# Editing a minibinder against Ribonuclease Oy

The target is Ribonuclease Oy from Malacalcyonacea, possibly a single domain of it.

Target sequence: MLFRTNMFYGSFLSLCLCLVLSHVDCWNATNYNYDHFIYTQQWPQSVCDCDESNDGHCRIPQDVKTWTIHGLWPTLGKTENPSYCNRSWPFEESQILNIEDKMEIYWPSLLTSSHNSRISFWEHEWKKHGTCCTDMSSLNSEHKYFDTGLQLNRKYDILSMLNDAKIVPSKTATYKLDDFREAVQKKTGHKPILHCCKKDSKQRVQEIMICMDKKLNLIDCKEEDEECTNDASVFYEPLNPW

Starting binder sequence: MDRFERVDEAGDRVYRRLRRFGLRVTQRRFERALQRYIDRHGLGIDDPALRRDLRRFAYRLFR

The predicted pose of the binder on its target:
């Protein structure tokens, strides 16, 4: 009788006290407030063609041959992404030197200016997004974050998925928006998100996003397509490297 | 806090506002709205060329 009463009473009070005093507040202050990932790949030609800048600072490097990485984004529901979760954790190029050649091919910055470099793009992706998912052992350093992003680009090769559905880059052919969605869903088993851009009266596929759980297994994306007009033709033009 | 981070966070606010009004988010519309936000709030950025580069970079990365 006394042993059961003491154990139940002590355990119950200890749990209640932790929850009341600060346990929940400590947990909420950890900056790991996300429930899935959006992994975004971009078509470099569409990114540069939709650039409305007059200064011509969007360029496709010669070695870029495929869909490239925009980012791997910890995301909470549909409403908001956590961001800048540890401002004391800087980006350091020295941490990725051994993968930097791959980064320039598969995760290039397409912007070329004296104020915005490939380093600025990678620094942004780490500081804004990478610092928000360091609770995962596979993502708990700058190097692991970028190396995992590179591995995902090769594992989920958008160019190959589209090619298998006969969706190939062309200056003249156009496709339906659902052609892209169905090609990706056939290969992944899961609904993607599409992002379009429009310039010079042409709608172009700009980004394709796939969603993953906190074990990096594919799941359906719940979010809606962005900037896409469903009944209009979609261009997917060949890369024109600089 | 770094100046680009302030501009990027302002970009997130501008993007959400344009979407709430049902507006298609073009680069021109986003950059104009962000320019007006920076002009109104200062954000510690005085060089026009730097402001343009930061807005263009923020447009590419506001997600």
């Amino acid at each position: 009788m006394l042993f059961r009463t003491n154990m139940f009473y002590g355990s119950f009070l200890s749990l209640c006290l932790c929850l009341v005093l600060s346990h929940v507040d400590c947990w909420n202050a950890t900056n790991y407030n996300y429930d899935h990932f959006i992994y975004t790949q971009q078509w470099p030609q569409s990114v540069c063609d939709c650039d409305e800048s007059n200064d011509g600072h969007c360029r496709i490097p010669q070695d870029v041959k495929t869909w490239t990485i925009h980012g791997l984004w910890p995301t909470l529901g549909k409403t908001e992404n956590p961001s800048y979760c540890n401002r004391s954790w800087p980006f350091e190029e020295s941490q990725i030197l051994n993968i930097e050649d791959k980064m320039e091919i598969y995760w290039p910055s397409l912007l070329t200016s004296s104020h915005n470099s490939r380093i600025s793009f990678w620094e942004h992706e780490w500081k804004k997004h990478g610092t928000c998912c360091t609770d995962m052992s596979s993502l708990n350093s700058e190097h692991k974050y970028f190396d995992t992003g590179l591995q995902l680009n090769r594992k989920y090769d958008i160019l190959s998925m589209l090619n298998d559905a006969k969706i190939v880059p062309s200056k003249t052919a156009t496709y339906k928006l659902d052609d892209f969605r169905e090609a990706v869903q056939k290969k992944t088993g899961h609904k993607p998100i599409l992002h379009c851009c429009k310039k010079d009266s042409k709608q172009r596929v700009q980004e394709i996003m796939i969603c993953m759980d906190k074990k990096l297994n594919l799941i359906d994306c719940k979010e809606e397509d962005e900037e896409c007009t469903n009944d209009a033709s979609v261009f997917y033009e060949p890369l024109n490297p600089w | 806090m770094d100046r680009f981070e302030r501009v990027d966070e302002a970009g997130d606010r501008v993007y959400r506002r344009l979407r709430r009004f049902g507006l298609r988010v073009t680069q021109r519309r986003f950059e104009r709205a962000l320019q007006r936000y920076i002009d109104r709030h200062g954000l510690g950025i005085d060089d026009p060329a730097l402001r343009r580069d930061l807005r263009r970079f923020a447009y590419r990365l506001f997600r």

All structures here are computed, so every effect on binding is a prediction rather than a measurement.

## Trial 1: Phe4Ile and Arg19Gly

The way I see it, putting isoleucine in place of the binder's Phe4 and glycine in place of Arg19 is a large predicted loss for binding. In the starting design, both sit on helix 1, Phe4 resting against target His124 and Arg19 forming a salt bridge with target Glu227. Isoleucine lacks the flat ring, while glycine removes the charge and tends to loosen a helix. The variant finds no reliable placement, so I cannot apportion the damage.

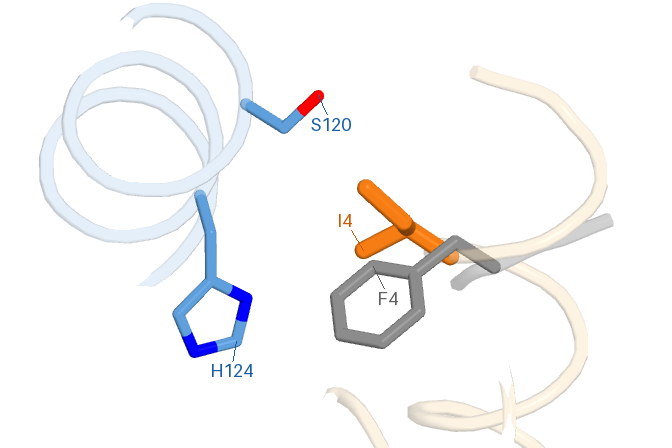
Isoleucine in place of Phe4 near target Ser120 and His124, with the old side chain gray, the new one orange and target residues blue. In every panel, a dashed line is a polar contact in that particular model; the text follows the consensus of the predictions, so the two can differ.

## Trial 2: Glu5Leu and Asp8Asn

Next to the working design, still the starting sequence, the variant with leucine in place of Glu5 and asparagine in place of Asp8 is predicted to bind far worse. These helix 1 acids face a basic patch on the target, Glu5 pairing with Arg87 and Lys127, and Asp8 with Lys128; both also touch target Tyr84. Neither replacement is charged, which may explain why no convincing complex forms.

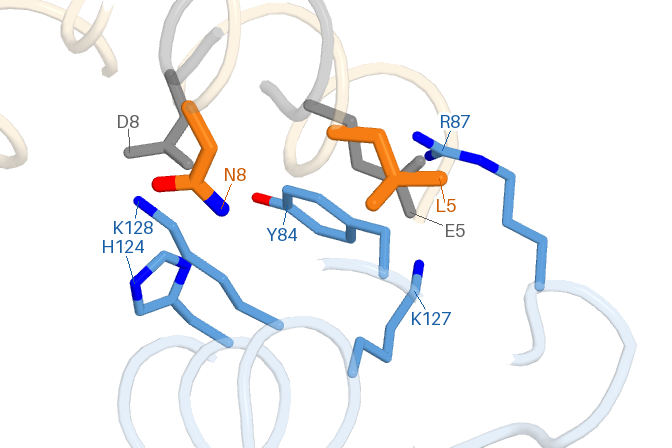
Leucine in place of Glu5 and asparagine in place of Asp8, overlaid on the earlier pose near target Tyr84, Arg87, Lys127 and Lys128.

## Trial 3: Glu5Lys and Leu61Gln

The predicted effect of lysine in place of Glu5 and glutamine in place of Leu61, judged against the working design, is a large reduction in binding. Lysine brings a positive charge toward the target's Arg87 and Lys127. On binder helix 3, Leu61 nestles against target His70, Phe121 and His124, a ring-lined site that probably suits a polar amide poorly. The model offers no dependable pose to check either idea.

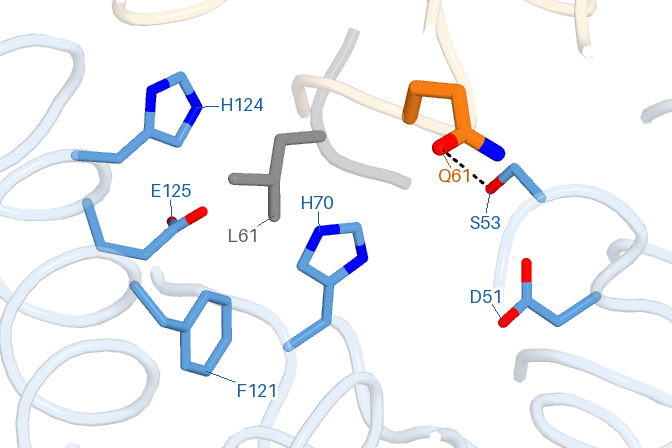
Glutamine in place of Leu61, with target His70, Phe121 and His124.

## Trial 4: Tyr15Val, Arg19Gln and Leu61Val

As I read it, valine in place of Tyr15, glutamine in place of Arg19 and valine in place of Leu61 add up to a large predicted loss. The binder's Tyr15 only grazes target Glu226 and Glu227, but Arg19 has a salt bridge that glutamine cannot reproduce. Valine at 61 remains hydrophobic, with less reach toward target Phe121. Both valines are also poor helix formers, and the binder's placement becomes uncertain.

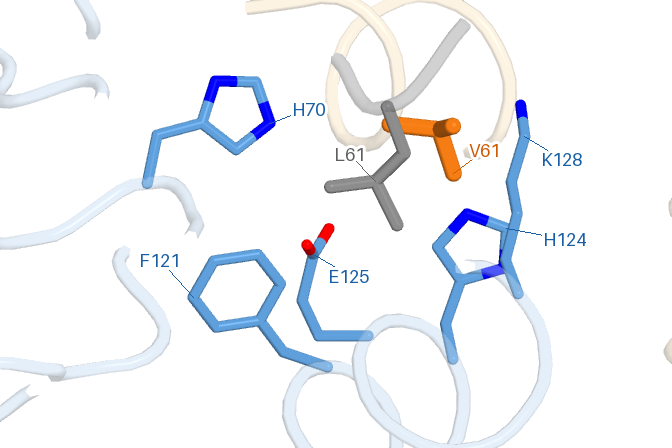
Valine in place of Leu61, beside target His70, Phe121 and His124.

## Trial 5: Glu5Asp and Gln27Glu

Next to the working design, the variant with aspartate in place of Glu5 and glutamate in place of Gln27 is expected to bind much more weakly. Aspartate keeps the charge but shortens the reach toward the target's basic patch. Gln27, on binder helix 2, hydrogen-bonds to target Asp51 and the backbone of Glu52. Glutamate gives up the amide donor and sets an acid among acids. Either edit could explain the lack of a credible pose.

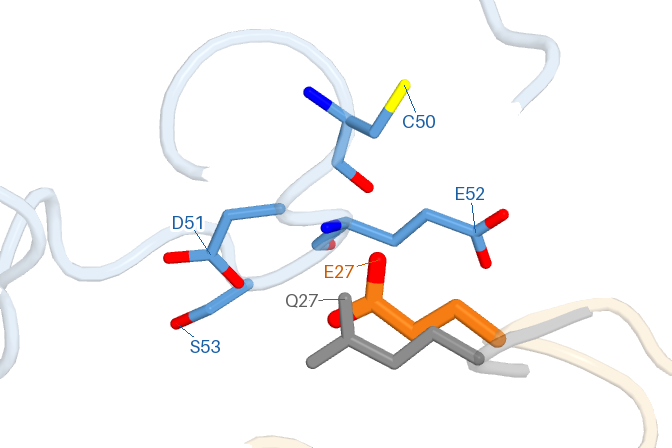
Glutamate in place of Gln27, overlaid on the earlier pose near target Asp51, Glu52 and Ser53.

## Trial 6: Glu5Ala, Asp53Leu and Arg56Ala

The effect of alanine in place of Glu5, leucine in place of Asp53 and alanine in place of Arg56 is a steep drop in predicted binding from the working design. On binder helix 3, Asp53 hydrogen-bonds to target His115, while Arg56 pairs with target Asp51 and lies along Ser53 and His57. With Glu5 trimmed too, polar anchors disappear from both helices, and the model cannot place the binder with confidence.

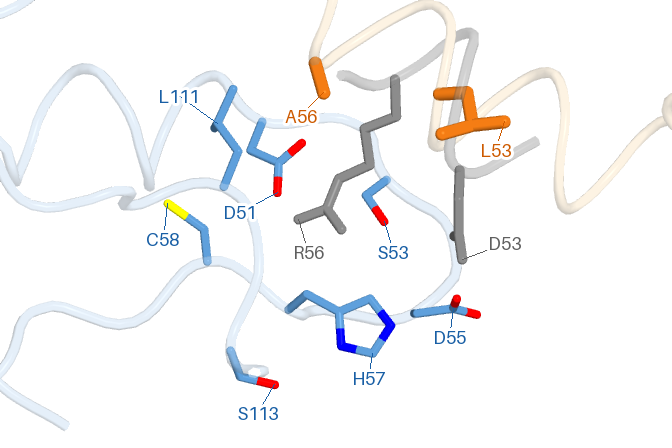
Leucine in place of Asp53 and alanine in place of Arg56, near target Asp51, His57 and Ser113.

## Trial 7: Arg28His and Arg56Tyr

The way I see it, histidine in place of Arg28 with tyrosine in place of Arg56 is a heavy predicted loss. The binder's Arg28, on helix 2, bonds to target Glu52 through its backbone, which histidine could in principle preserve. Tyrosine at 56 cannot make the salt bridge to target Asp51. I suspect that losing positive charge beside this acidic loop matters, but there is no trustworthy pose to inspect.

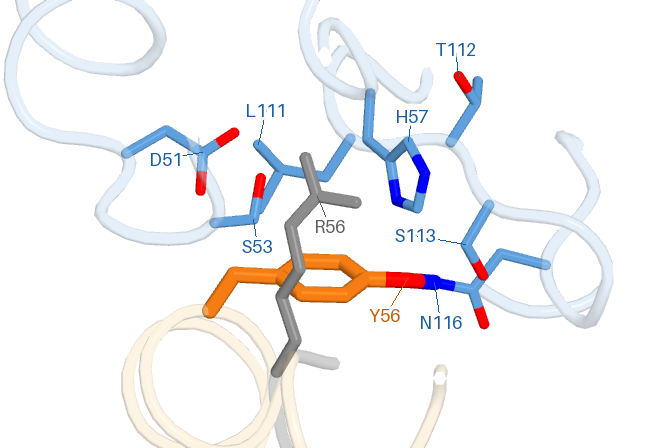
Tyrosine in place of Arg56, with target Asp51, Ser53, His57 and Leu111.

## Trial 8: Glu5Ile and Arg63Glu

Next to the working design, the variant with isoleucine in place of Glu5 and glutamate in place of Arg63 binds far worse in the model. The binder's C-terminal Arg63 lies against target Trp73 and pairs with Glu226, so glutamate would turn attraction into repulsion. Isoleucine meanwhile forfeits the salt bridges of Glu5. No well-defined complex emerges.

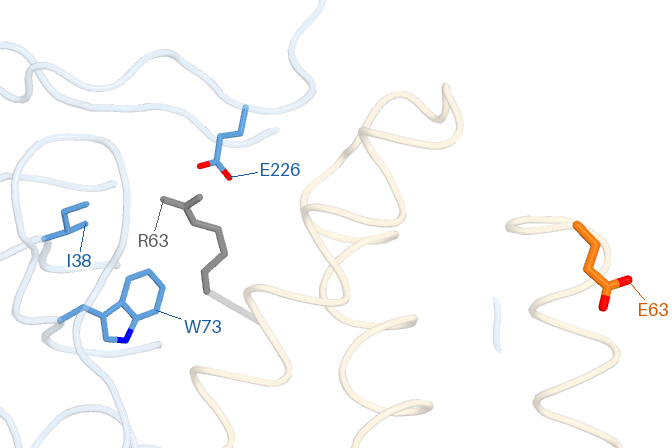
Glutamate in place of Arg63, overlaid on the earlier pose near target Trp73 and Glu226.

## Trial 9: Tyr15Phe and Gln27Glu

The computed effect of phenylalanine in place of Tyr15 and glutamate in place of Gln27, judged against the working design, is a reduction in binding. The binder shifts, and Phe15 has no lasting target contact. Glu27 leaves the target's Asp51 and Glu52, consistent with charge repulsion, and merely brushes Glu227. Binder Asp2 also loses its salt bridge to target Lys127, and binder Arg24 and Val25 lose contacts with Glu227.

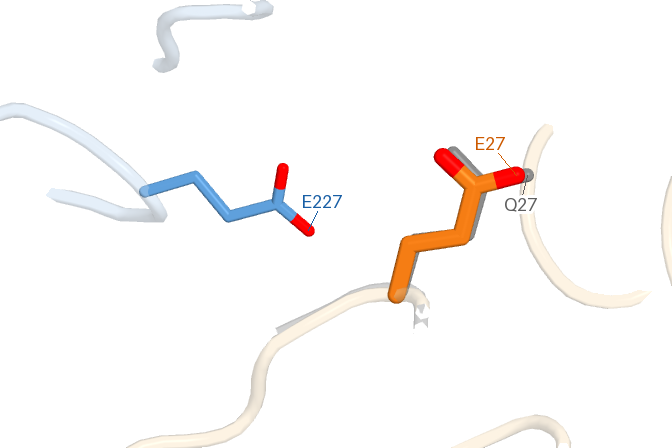
Glutamate in place of Gln27 near target Glu227, with the old binder overlaid on the new pose.

## Trial 10: Asp2Ile and Arg28Tyr

To my eye, isoleucine in place of Asp2 with tyrosine in place of Arg28 is a large predicted loss. Asp2, in the binder's N-terminal loop, pairs with target Lys127 but also sits near the like-charged Glu123. Isoleucine removes attraction and repulsion alike, while tyrosine takes a positive charge from near target Glu52. The variant settles into no reliable pose, leaving the cause open.

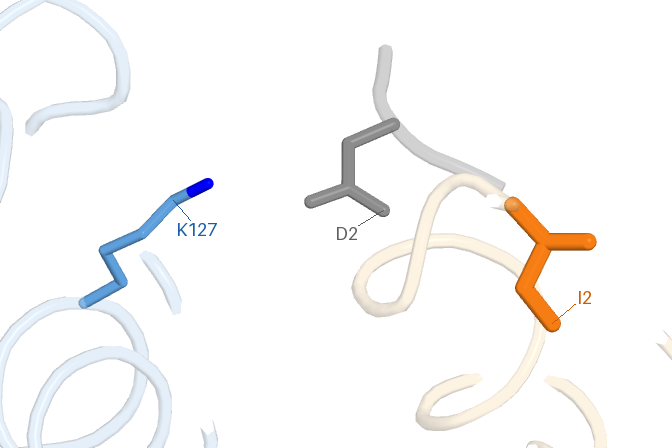
Isoleucine in place of Asp2, overlaid on the earlier pose beside target Lys127.

## Trial 11: Glu9His and Arg60Lys

Next to the working design, the variant with histidine in place of Glu9 and lysine in place of Arg60 is predicted to bind far worse. Glu9, on binder helix 1, touches target Tyr84 and pairs with Arg87, a poor partner for histidine. Arg60, on helix 3, lies against target Val47 and Leu111; lysine keeps its charge but lacks its length and flat tip. With no dependable placement, both edits remain suspects.

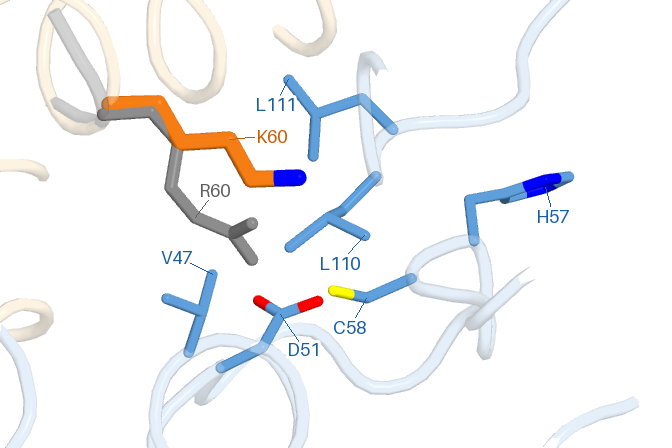
Lysine in place of Arg60, overlaid on the earlier pose near target Val47 and Leu111.

## Trial 12: Arg52Leu, Asp53Gly and Leu61Phe

The effect of leucine in place of Arg52, glycine in place of Asp53 and phenylalanine in place of Leu61 is a large reduction in predicted binding relative to the working design. All lie on binder helix 3, where Arg52 makes no persistent target contact. Glycine removes the hydrogen bond to target His115 and may weaken the helix, while phenylalanine adds bulk beside target Phe121. The pose is too uncertain to separate their effects.

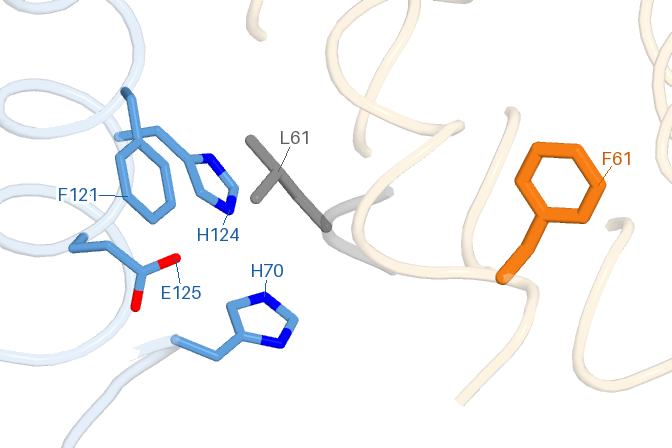
Phenylalanine in place of Leu61, overlaid on the earlier pose near target His70, Phe121 and His124.

## Trial 13: Arg28Pro and Leu61Ser

The way I see it, proline in place of Arg28 with serine in place of Leu61 is a predicted loss. Proline touches target Glu52 but has no backbone NH to donate. Ser61 hydrogen-bonds to target His124 yet no longer reaches His70 or Phe121. Helix 3 loosens elsewhere too: binder Leu50 leaves target His115, Arg56 loses its salt bridge to target Asp51, and Phe57 leaves target Leu111. The new hydrogen bond seems poor compensation.

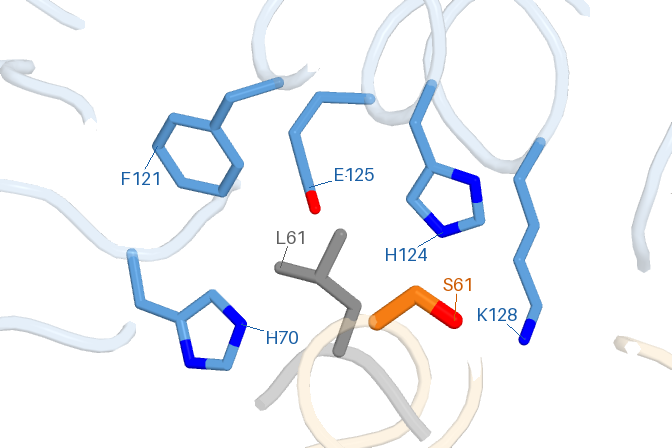
Serine in place of Leu61, with target His70, Phe121 and His124.

## Trial 14: Ile45Leu, Arg55Leu and Leu61Phe

Next to the working design, the variant with leucine in place of Ile45, leucine in place of Arg55 and phenylalanine in place of Leu61 is predicted to bind better. Binder positions 45, in a loop, and 55, on helix 3, make no steady target contact before or after. Phe61 keeps the packing against target Phe121 and His124, extends it to Leu111, and bonds through its backbone to His124. Binder Gln27 and Arg60 gain hydrogen bonds to target Ser53 and the Ser109 backbone, respectively.

The larger ring plausibly fills the site better, though the leucines may contribute. Since trial 12 also contained Phe61, its companions evidently matter. All three edits enter the working design.

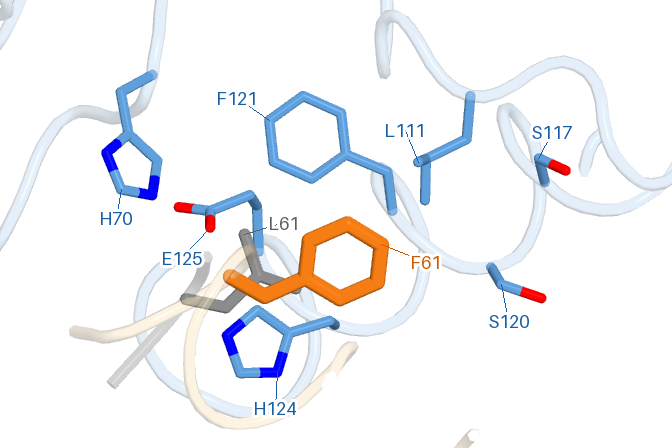
Phenylalanine in place of Leu61, among target His70, Leu111, Phe121 and His124.

## Trial 15: Arg3Asp and Phe21Asp

The predicted effect of aspartate in place of Arg3 and aspartate in place of Phe21, judged against the working design, is an improvement in binding. Neither helix 1 position holds a target contact with either side chain. Binder Glu5 and Arg24 pick up packing against target Lys127 and Glu227, respectively, while binder Arg16 loses packing against target Glu80. These small shifts do not really explain the result, though tempering the arginine-rich binder's charge might help. Both edits are kept.

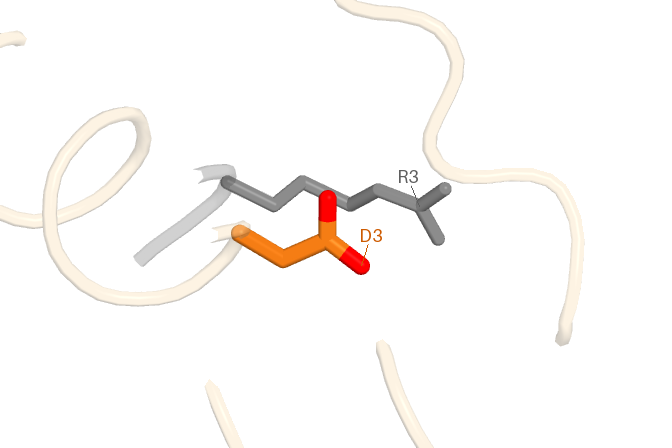
Aspartate in place of Arg3, with no target residue close enough to be drawn.

## Trial 16: Glu5Met and Phe61Leu

As I read it, methionine in place of Glu5 with leucine in place of Phe61 is a large predicted loss. Met5 touches target Glu123 and Lys127 but cannot maintain the salt bridges to Arg87 and Lys127. Leu61 retains target Phe121 and His124 while losing Ser109 and Leu111. The binder shifts, and its Asp2 and Asp8 also lose their salt bridges. This fits a role for both the acid and the ring, without isolating either.

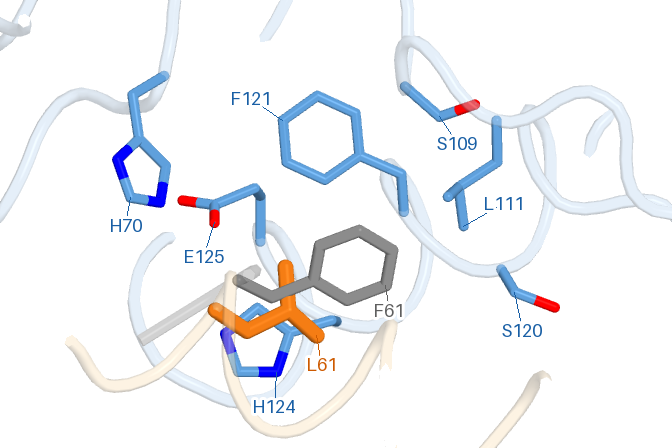
Leucine in place of Phe61, near target Ser109, Leu111, Phe121 and His124.

## Trial 17: Asp12Gln and Gln35Asn

Next to the working design, the variant with glutamine in place of Asp12 and asparagine in place of Gln35 is expected to bind better. Binder Asp12, on helix 1, pairs with target Lys128, whereas Gln12 only skims Ser83 and Lys128. Position 35, on helix 2, stays clear of the target. Helix 1 resettles, with Phe4 moving from target His124 to Ser120, and Glu5 and Asp8 packing against target Arg87 and His124, respectively. Perhaps Asp8 alone satisfies Lys128, but the contacts leave the gain largely unexplained. Both edits are carried forward.

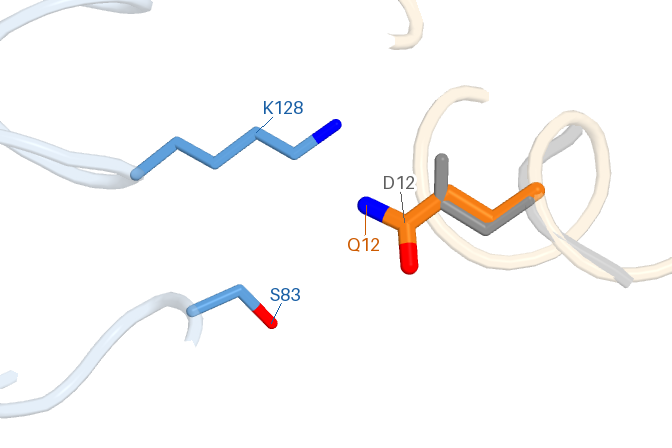
Glutamine in place of Asp12, beside target Ser83 and Lys128.

## Trial 18: Gln27Ala and Arg63Asn

The effect of alanine in place of Gln27 and asparagine in place of Arg63, judged against the working design, is a sharp reduction in predicted binding. Ala27 loses the hydrogen bonds to target Asp51, Glu52 and Ser53. Asn63 keeps the packing against target Trp73 and the backbone bonds to Lys128 and His129, but loses the salt bridge to Glu226. Binder Val25 also releases target Glu227. The missing polar groups are the likely cause, in unknown shares.

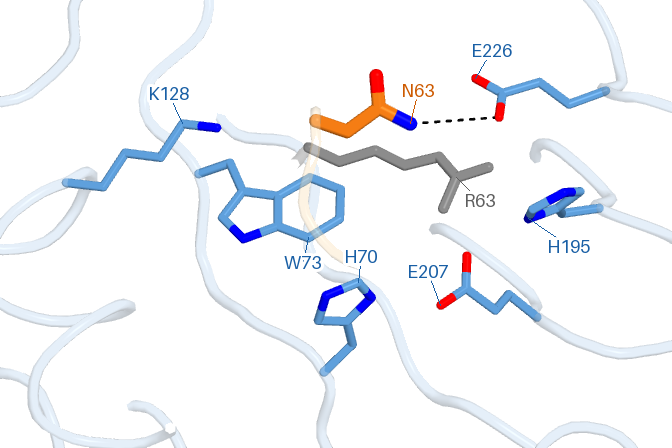
Asparagine in place of Arg63, near target Trp73, Lys128 and Glu226.

## What this target wants from a binder

The best design comes from trial 17 and is predicted to bind far better than the start, with a confidently modelled interface. It carries Asp3, Gln12, Asp21, Asn35, Leu45, Leu55 and Phe61.

Final binder sequence: MDDFERVDEAGQRVYRRLRRDGLRVTQRRFERALNRYIDRHGLGLDDPALRRDLLRFAYRFFR

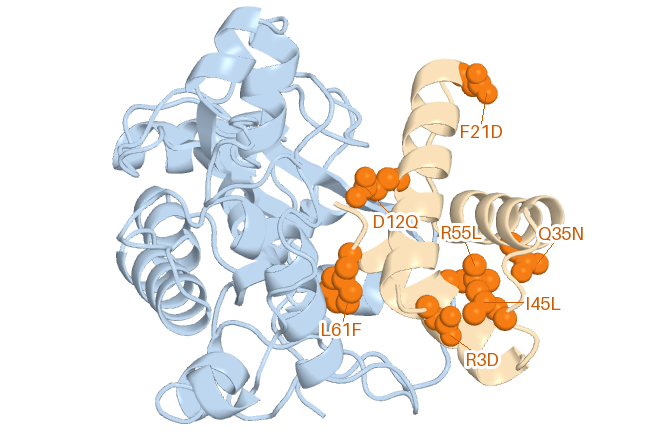
The whole final complex, with the target pale blue, the binder pale orange and side chains that differ from the start as orange spheres.

Every trial combines edits, so these preferences are inferences. On binder helix 1 and just before it, the predictions favor acids at 2, 5, 8 and 9, facing target Arg87, Lys127 and Lys128, with Tyr84 alongside. Every variant that replaces Glu5 fares far worse, whereas the acid at 12 appears dispensable.

Toward the target's acidic surfaces, they favor hydrogen-bond donors and positive charge. Binder Gln27 and Arg56 serve the loop from Asp51 to Asp55, while binder Arg16 and Arg63 pair with Glu80 and Glu226, respectively.

Along helix 3, they favor aromatic rings at 57 and 61 against target Phe121 and its neighbors, Arg60 against target Val47 and Leu111, and Asp53 hydrogen-bonding to target Ser113 and His115.

The predictions discourage charge reversals at these salt bridges, an acid or alanine at 27, small or polar side chains at 61, and glycine or proline at helical contact positions. Positions away from the interface remain worth exploring, since every predicted gain includes an edit at one.